The target is an N-acetyltransferase domain-containing protein, or possibly one domain of it, with this sequence: MNIAIGTTKDRSLYEDALHVRRLVFIEEQDVPEEDEIDAFEQESSHLVLYDGEKPVAAGRLRFIDEGVGKIERICVLPSYRGRGVGQMVMAAIEQLAKTKGAKKVKLNAQTHAEPFYKKLGYEVISDVFMDAGIPHVTMVKSLE

The starting design is a minibinder of 64 residues: MIRIEIEVDENGEEYLIVSIRVGDEIFQVVFRIRADESDEERSEKIKSAIKILLATIEAYEENQ

The two are predicted to dock like this:
Amino acid sequence: MNIAIGTTKDRSLYEDALHVRRLVFIEEQDVPEEDEIDAFEQESSHLVLYDGEKPVAAGRLRFIDEGVGKIERICVLPSYRGRGVGQMVMAAIEQLAKTKGAKKVKLNAQTHAEPFYKKLGYEVISDVFMDAGIPHVTMVKSLE
Amino acid sequence: MIRIEIEVDENGEEYLIVSIRVGDEIFQVVFRIRADESDEERSEKIKSAIKILLATIEAYEENQ
Repeated sequence: MNIAIGTTKDRSLYEDALHVRRLVFIEEQDVPEEDEIDAFEQESSHLVLYDGEKPVAAGRLRFIDEGVGKIERICVLPSYRGRGVGQMVMAAIEQLAKTKGAKKVKLNAQTHAEPFYKKLGYEVISDVFMDAGIPHVTMVKSLE
Repeated sequence: MIRIEIEVDENGEEYLIVSIRVGDEIFQVVFRIRADESDEERSEKIKSAIKILLATIEAYEENQ
């Protein structure tokens, strides 16, 4: 399993990240394409996990305040779910955030994924809200 | 065994590759290295890649 990390300037990497995101968010979850690609792509660090040459999971990281990382666009291809791939992506992106100076990370989780993030040490800090027709909660984790 | 390598592709672009073999599995973390990066930024990429690789291996082993 290989992890590649870069920015939108790393065209092959970024195209692979968009490929996984399209399959999961646009095709599987019916998120509108204009909502999936947003204004934060260029400022984010993008991460792709590969099985051989195949991109199978992705995520991105940006900073929203000093010492606060925002983890977004976490996705795993359906055939790779339940195999620890999501945990590997989260471990990598959290360590990337820590290396870049984050003292905590924040994410908006779909409510069905809340147990996954709780097991990784995240806490819910919001009521349920709708985003793109899917219920979410905001969760945080201290990296200290 | 852990390997830390800088490779150059067909287009002259440089990559930092940190890899380790665990049994028959190879784990890698890859960062692009850019010409406009300082020595400090490159040093931080090396440290980051090693830490990310170790965190990834730990997560993998916990799910075996």

Every structure and outcome described here is computed, and none comes from an assay.

The site combines the target's N-terminal strand, M1 to I5, with a nearby loop bearing K9 and D10 and a helical face running from Q87 to T99. The binder's third strand pairs with the target strand, its I26, Q28 and V30 making backbone hydrogen bonds to the target's M1, I3 and I5. Binder residues R32 and R34 form salt bridges to target D10, while the binder's helix lies across the helical face. Each variant is built on the best design so far, called the template, and compared with it.

The first substitution is E to D at position 44, a site in the binder's helix with no lasting target contact. Introduced into the binder, it leaves the predicted affinity conserved. The aspartate makes no steady contact either, so shortening this acid probably matters little. The template is unchanged.

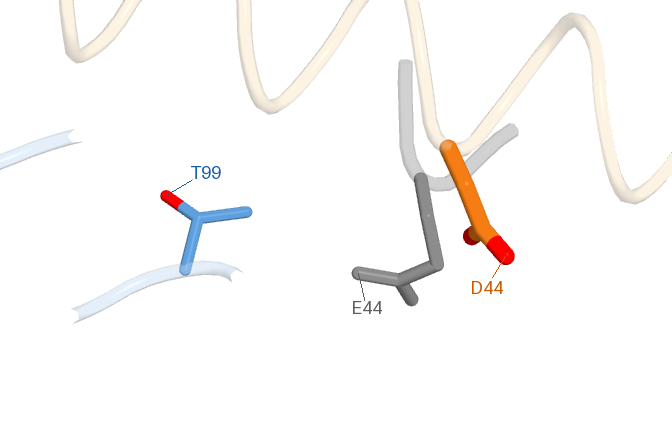
E to D at position 44 is shown with target T99, with the old side chain in gray, the new one in orange and target residues in blue. In every panel, a dashed line is a polar contact in that particular model; the description keeps to bonds found in a majority of the models.

One helical turn along, S to D at position 48 replaces a serine that rests against target T99. The variant is predicted to bind about as tightly as the template. Aspartate keeps the same contact, and its charge apparently adds nothing. Serine stays.

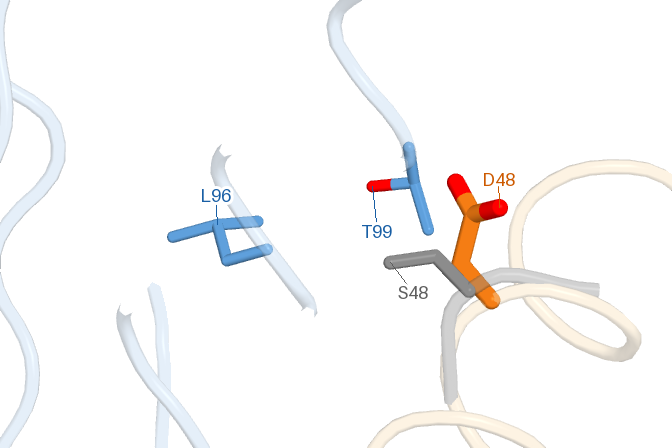
S to D at position 48 is shown with target L96 and T99.

Q to S at position 28 alters a residue that pairs with the backbone of target M1 and I3 and touches N2. In the model, this is an improvement. Serine retains all of these contacts, so they do not explain the gain, although a short side chain may sit more easily beside N2. S28 enters the template.

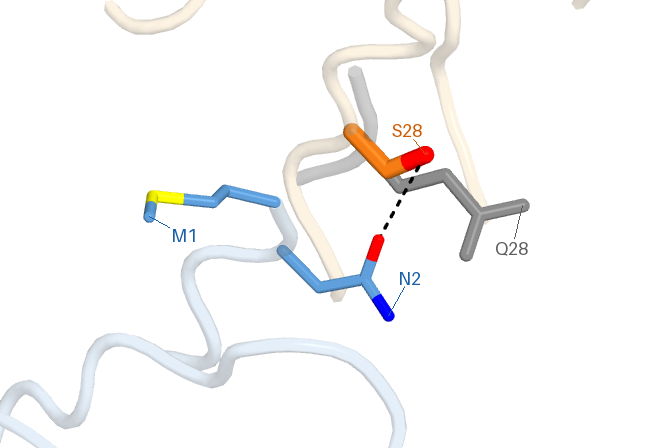
Q to S at position 28 is shown with target M1 and N2.

The next variant combines R to S at position 32 with A to R at position 59. R32 forms a salt bridge with target D10, and A59 lies against target Q87 and M88. Together, the substitutions severely compromise the predicted affinity. The model can no longer place the binder reliably. Losing the charge pair or crowding the helical face with arginine could each be responsible, and neither substitution is kept.

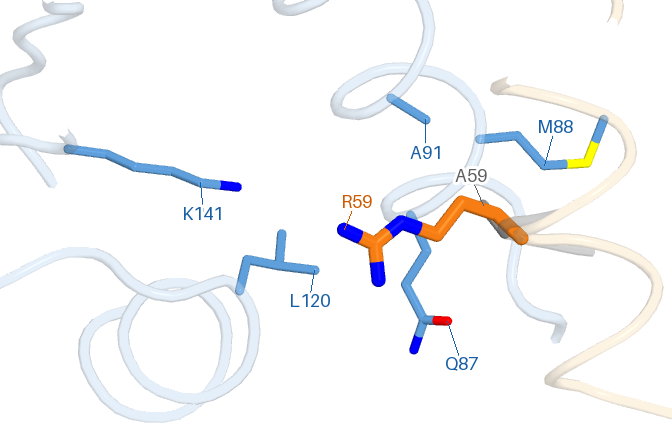
A to R at position 59 is shown with target Q87, M88, A91, L120 and K141.

V to T at position 30 changes a residue that pairs with the backbone of target I3 and I5 and touches A4. The result is predicted to bind more tightly than the template. Threonine preserves those contacts and adds a hydrogen bond to target N2. It has nearly the shape of valine and suits a strand equally well, so its hydroxyl is the likely source of the gain. T30 is carried forward.

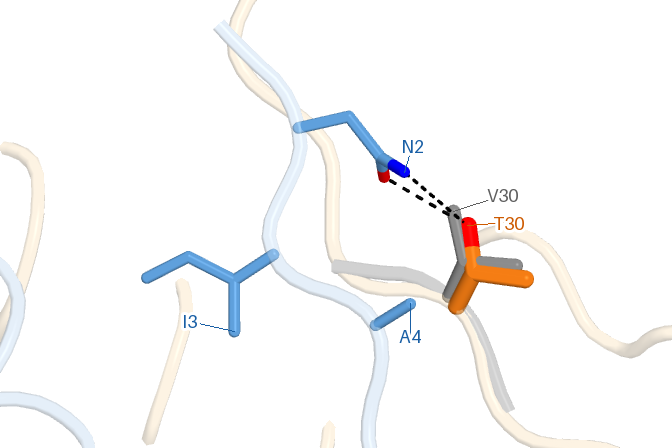
V to T at position 30 is shown with target N2, I3 and A4.

F to H at position 31 exchanges the ring that leans on target I5. Computationally, this is a step down. Histidine still reaches I5, but its smaller, more polar ring is probably a poorer partner for an aliphatic side chain. The template keeps phenylalanine.

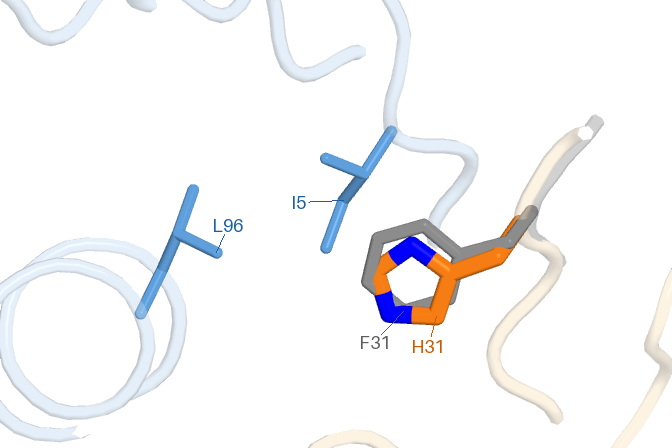
F to H at position 31 is shown with target I5 and L96.

I to L at position 52 concerns a helix residue nestled among target I5, A92, Q95 and L96. The predicted affinity falls sharply. Leucine loses contact with A92, and binder S48 parts from target T99. Since the two side chains are isomers, this pocket seems to select for shape as well as hydrophobicity. Isoleucine remains.

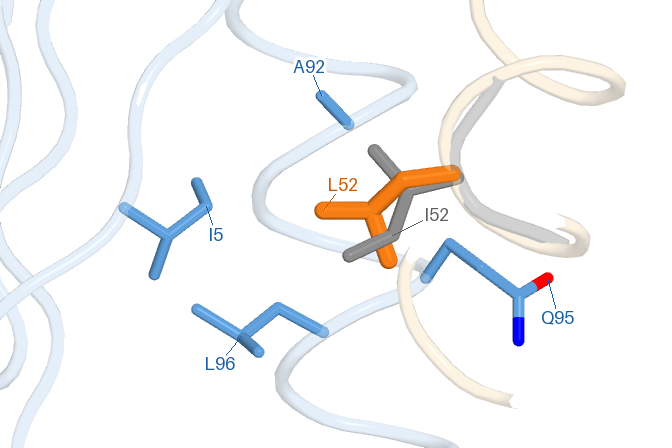
I to L at position 52 is shown with target I5, A92, Q95 and L96.

S to Y at position 28 is next paired with T to Q at position 30. In the template, both residues join the strand pairing and hydrogen-bond to target N2. This variant is predicted to bind much more loosely. The backbone pairing survives and Q30 still bonds to N2, but Y28 touches N2 without that bond. Larger side chains may crowd this spot, though their separate effects are unknown. Both are discarded.

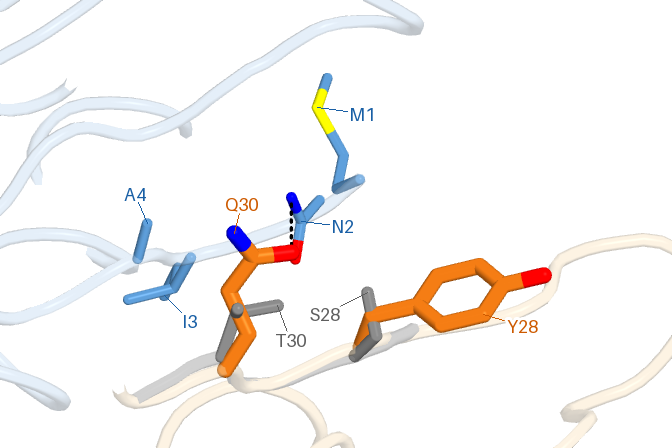
S to Y at position 28 and T to Q at position 30 are shown with target M1, N2, I3 and A4.

V to L at position 29 comes with R to K at position 32. V29 only grazes target N2, I3 and I5, while R32 has its salt bridge to target D10. The model rates the pair below the template. L29 now meets I3, but K32 touches D10 without a salt bridge, and binder S28 loses its packing against N2. Positive charge alone may not replace arginine, although the leucine could also be at fault. Neither is retained.

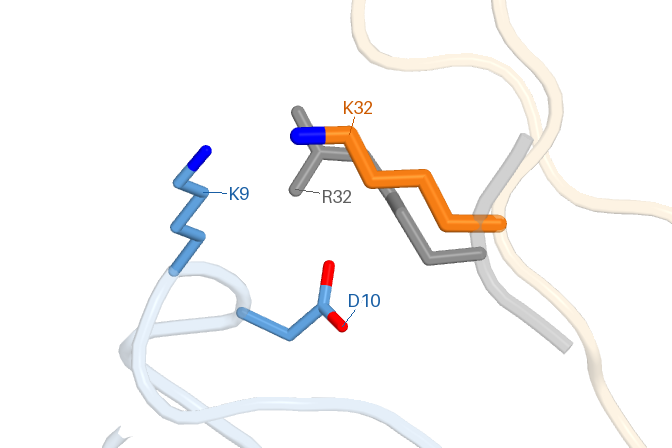
R to K at position 32 is shown with target K9 and D10.

R to W at position 32 and I to K at position 52 replace the partner of target D10 and the residue lodged among target I5, A92, Q95 and L96. The predicted affinity is badly compromised, and no dependable bound arrangement emerges. Burying a lysine in a largely nonpolar pocket is probably costly, and tryptophan cannot form the salt bridge. The template stands.

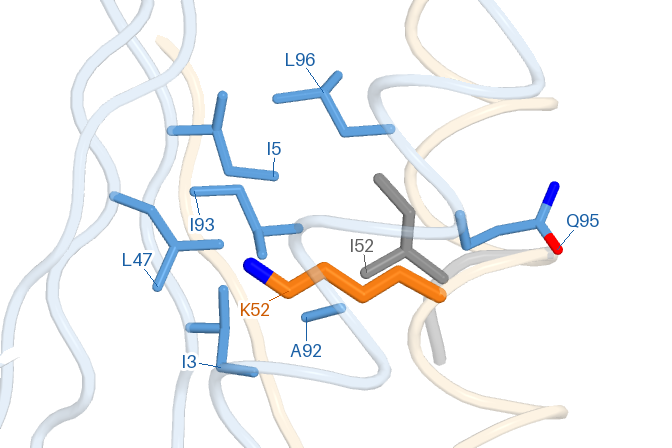
I to K at position 52, with the variant laid onto the earlier design's pose, is shown with target I3, I5, L47, A92, I93, Q95 and L96.

S to E at position 48 returns to the serine beside target T99. The variant is expected to bind about as well as the template. Glutamate touches T99 just as serine and aspartate do, which suggests a tolerant position at the rim of the site. Serine again stays.

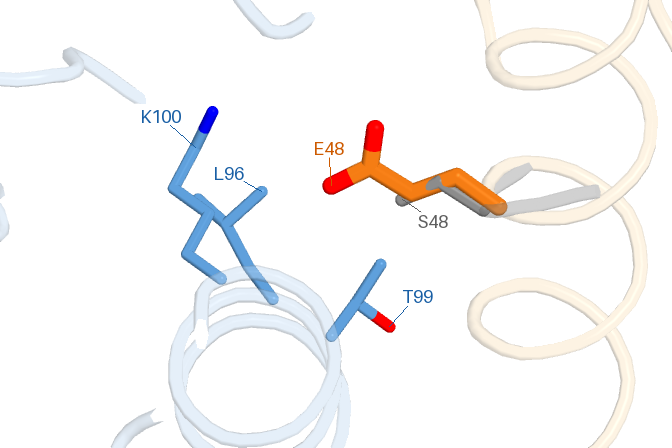
S to E at position 48 is shown with target L96, T99 and K100.

R to F at position 34 is combined with T to V at position 56. R34 forms a salt bridge with target D10, and T56 contacts target I3 and M88. The computed result is an upgrade. F34 gives up the salt bridge and lies against target K9, while V56 extends its contacts to target A92, although the binder's helix loses some contact with Q87. A methyl in place of a hydroxyl plausibly suits this nonpolar patch, and a ring can rest on the aliphatic stem of lysine. Either could account for the gain, and both enter the template.

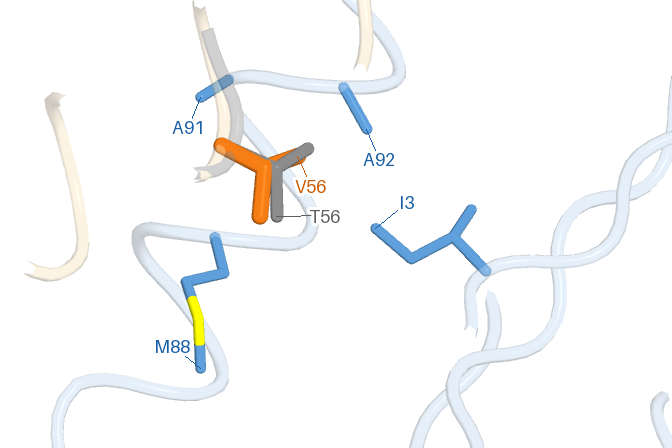
T to V at position 56 is shown with target I3, M88, A91 and A92.

F to Y at position 27 accompanies the reversal, V to T at position 56. F27 touches target M1, and V56 touches target I3, M88 and A92. The pair lowers the predicted affinity. Y27 meets M88 instead of M1, T56 loses A92, and contacts shift along the binder's helix. This fits a preference for valine at 56, but the tyrosine prevents a clean test. Neither is adopted.

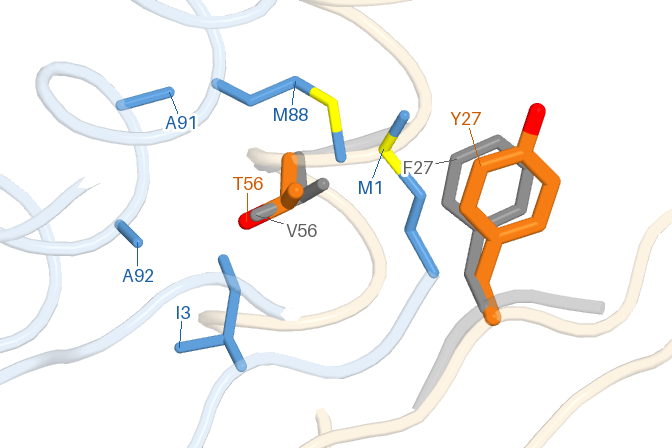
F to Y at position 27 and V to T at position 56 are shown with target M1, I3, M88, A91 and A92.

F to K at position 27 replaces the ring beside target M1 with a flexible, charged chain. The variant is predicted to be a looser binder than the template. Lysine scarcely reaches M1, so the loss of nonpolar packing is a likely cause. F27 remains.

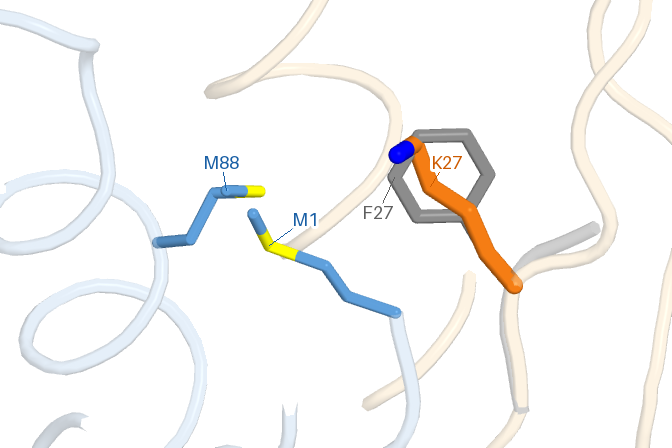
F to K at position 27 is shown with target M1 and M88.

F to W at position 27 enlarges that same ring next to target M1. The model scores this as a step down. Tryptophan touches both M1 and M88 of the target, so lost contact is not the explanation. The space may simply fit phenylalanine best, and the template keeps it.

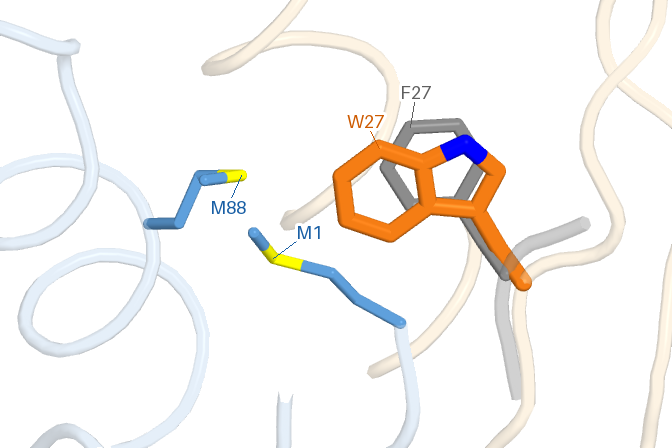
F to W at position 27 is shown with target M1 and M88.

Y to M at position 60 changes a helix residue lying against target M88. The predicted affinity declines. Methionine still touches M88, but binder F27 moves from target M1 to M88, and binder I52 and A55 lose target I5 and A91, respectively. The rigid ring may help seat the whole helix. Y60 is retained.

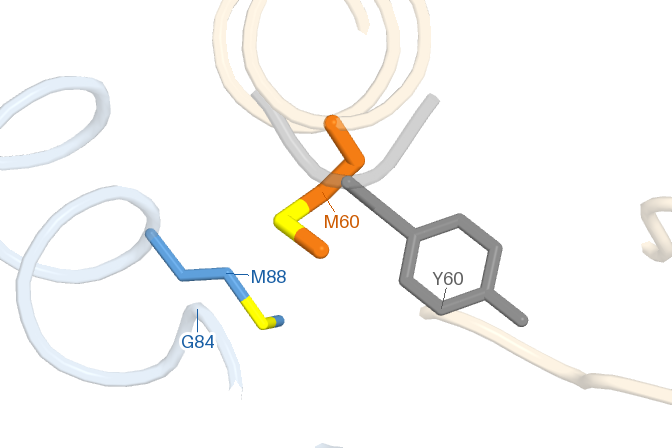
Y to M at position 60 is shown with target G84 and M88.

R to Y at position 32 is joined by V to I at position 56. In this template, R32 bridges to target D10 and hydrogen-bonds to the backbone of target K9, while V56 meets target I3, M88 and A92. The variant is predicted to bind far more weakly. Y32 touches D10 but makes neither polar bond. I56 keeps valine's partners, yet binder I52 loses target I5. Lost polar bonds, extra bulk under the helix or both may be responsible, and the pair is dropped.

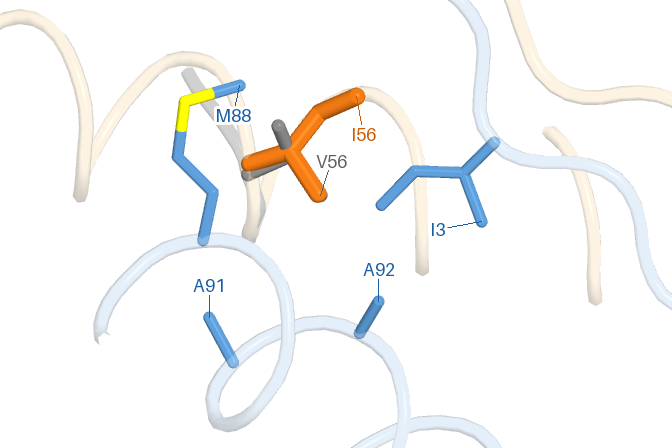
V to I at position 56 is shown with target I3, M88, A91 and A92.

E to K at position 10 is made together with F to Y at position 31. The binder's E10 lies in a loop without steady target contact, and F31 leans on target I5. In the model, the pair improves binding. The binder's K10 also makes no steady contact and Y31 still meets I5, so the contacts leave the gain unexplained. Unlike histidine, tyrosine preserves the six-membered ring, but the charge reversal could equally matter. Both are carried forward.

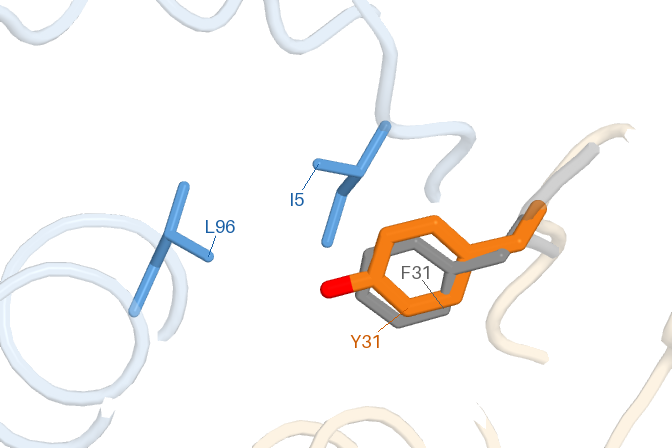
F to Y at position 31 is shown with target I5 and L96.

N to K at position 11 is paired with A to S at position 59. The binder's N11 has no lasting target contact, and A59 touches target M88. The predicted affinity is essentially conserved. The new lysine stays clear of the target and S59 keeps M88, although binder Y60 loses it. A small side chain appears sufficient at 59, and the template is unchanged.

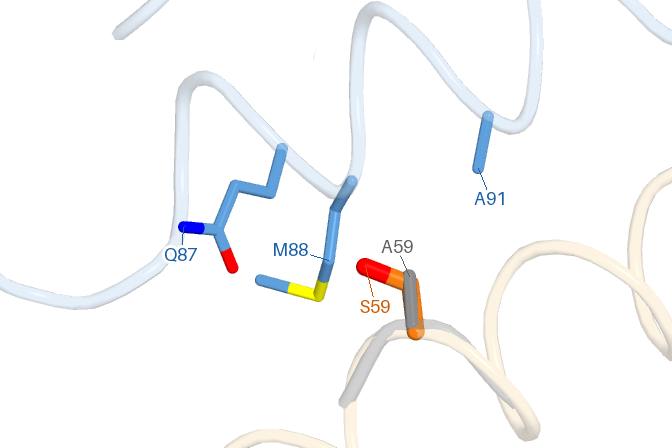
A to S at position 59 is shown with target Q87, M88 and A91.

The best design overall carries E to K at position 10, Q to S at 28, V to T at 30, F to Y at 31, R to F at 34 and T to V at 56. It is predicted to bind far better than the start, with a confidently modelled interface. Its sequence is: MIRIEIEVDKNGEEYLIVSIRVGDEIFSVTYRIFADESDEERSEKIKSAIKILLAVIEAYEENQ

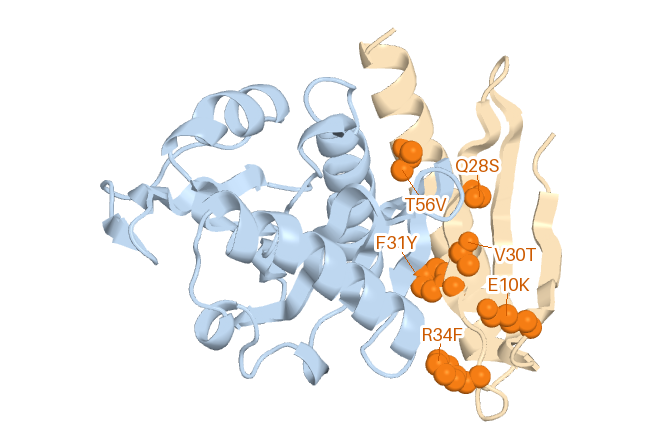
The final complex is shown with the target in pale blue, the binder in pale orange and the side chains that differ from the start as orange spheres.

Against this target, the predictions favor a binder strand paired with target M1 to I5 through positions 26, 28 and 30, with small hydroxyl side chains at 28 and 30 to hydrogen-bond with target N2. They favor phenylalanine at 27 beside target M1 and a six-membered aromatic ring at 31 against target I5. Near target K9 and D10, phenylalanine at 34 is compatible with better predicted binding, and arginine at 32 is worth keeping. Every variant lacking that arginine fares worse, although each carries a second substitution and the final model shows R32 touching D10 without the salt bridge.

On the binder's helix, the predictions favor closely fitted side chains: isoleucine at 52 among target I5, A92, Q95 and L96, probably valine at 56 against target I3, M88 and A92, and a small residue at 59 and tyrosine at 60 beside target M88. Positions 44 and 48 tolerate the acidic residues tried without benefit. The changes to avoid are a different shape or a charge at 52, histidine at 31, lysine or a larger ring at 27, methionine at 60, and enlarging 28 and 30 together.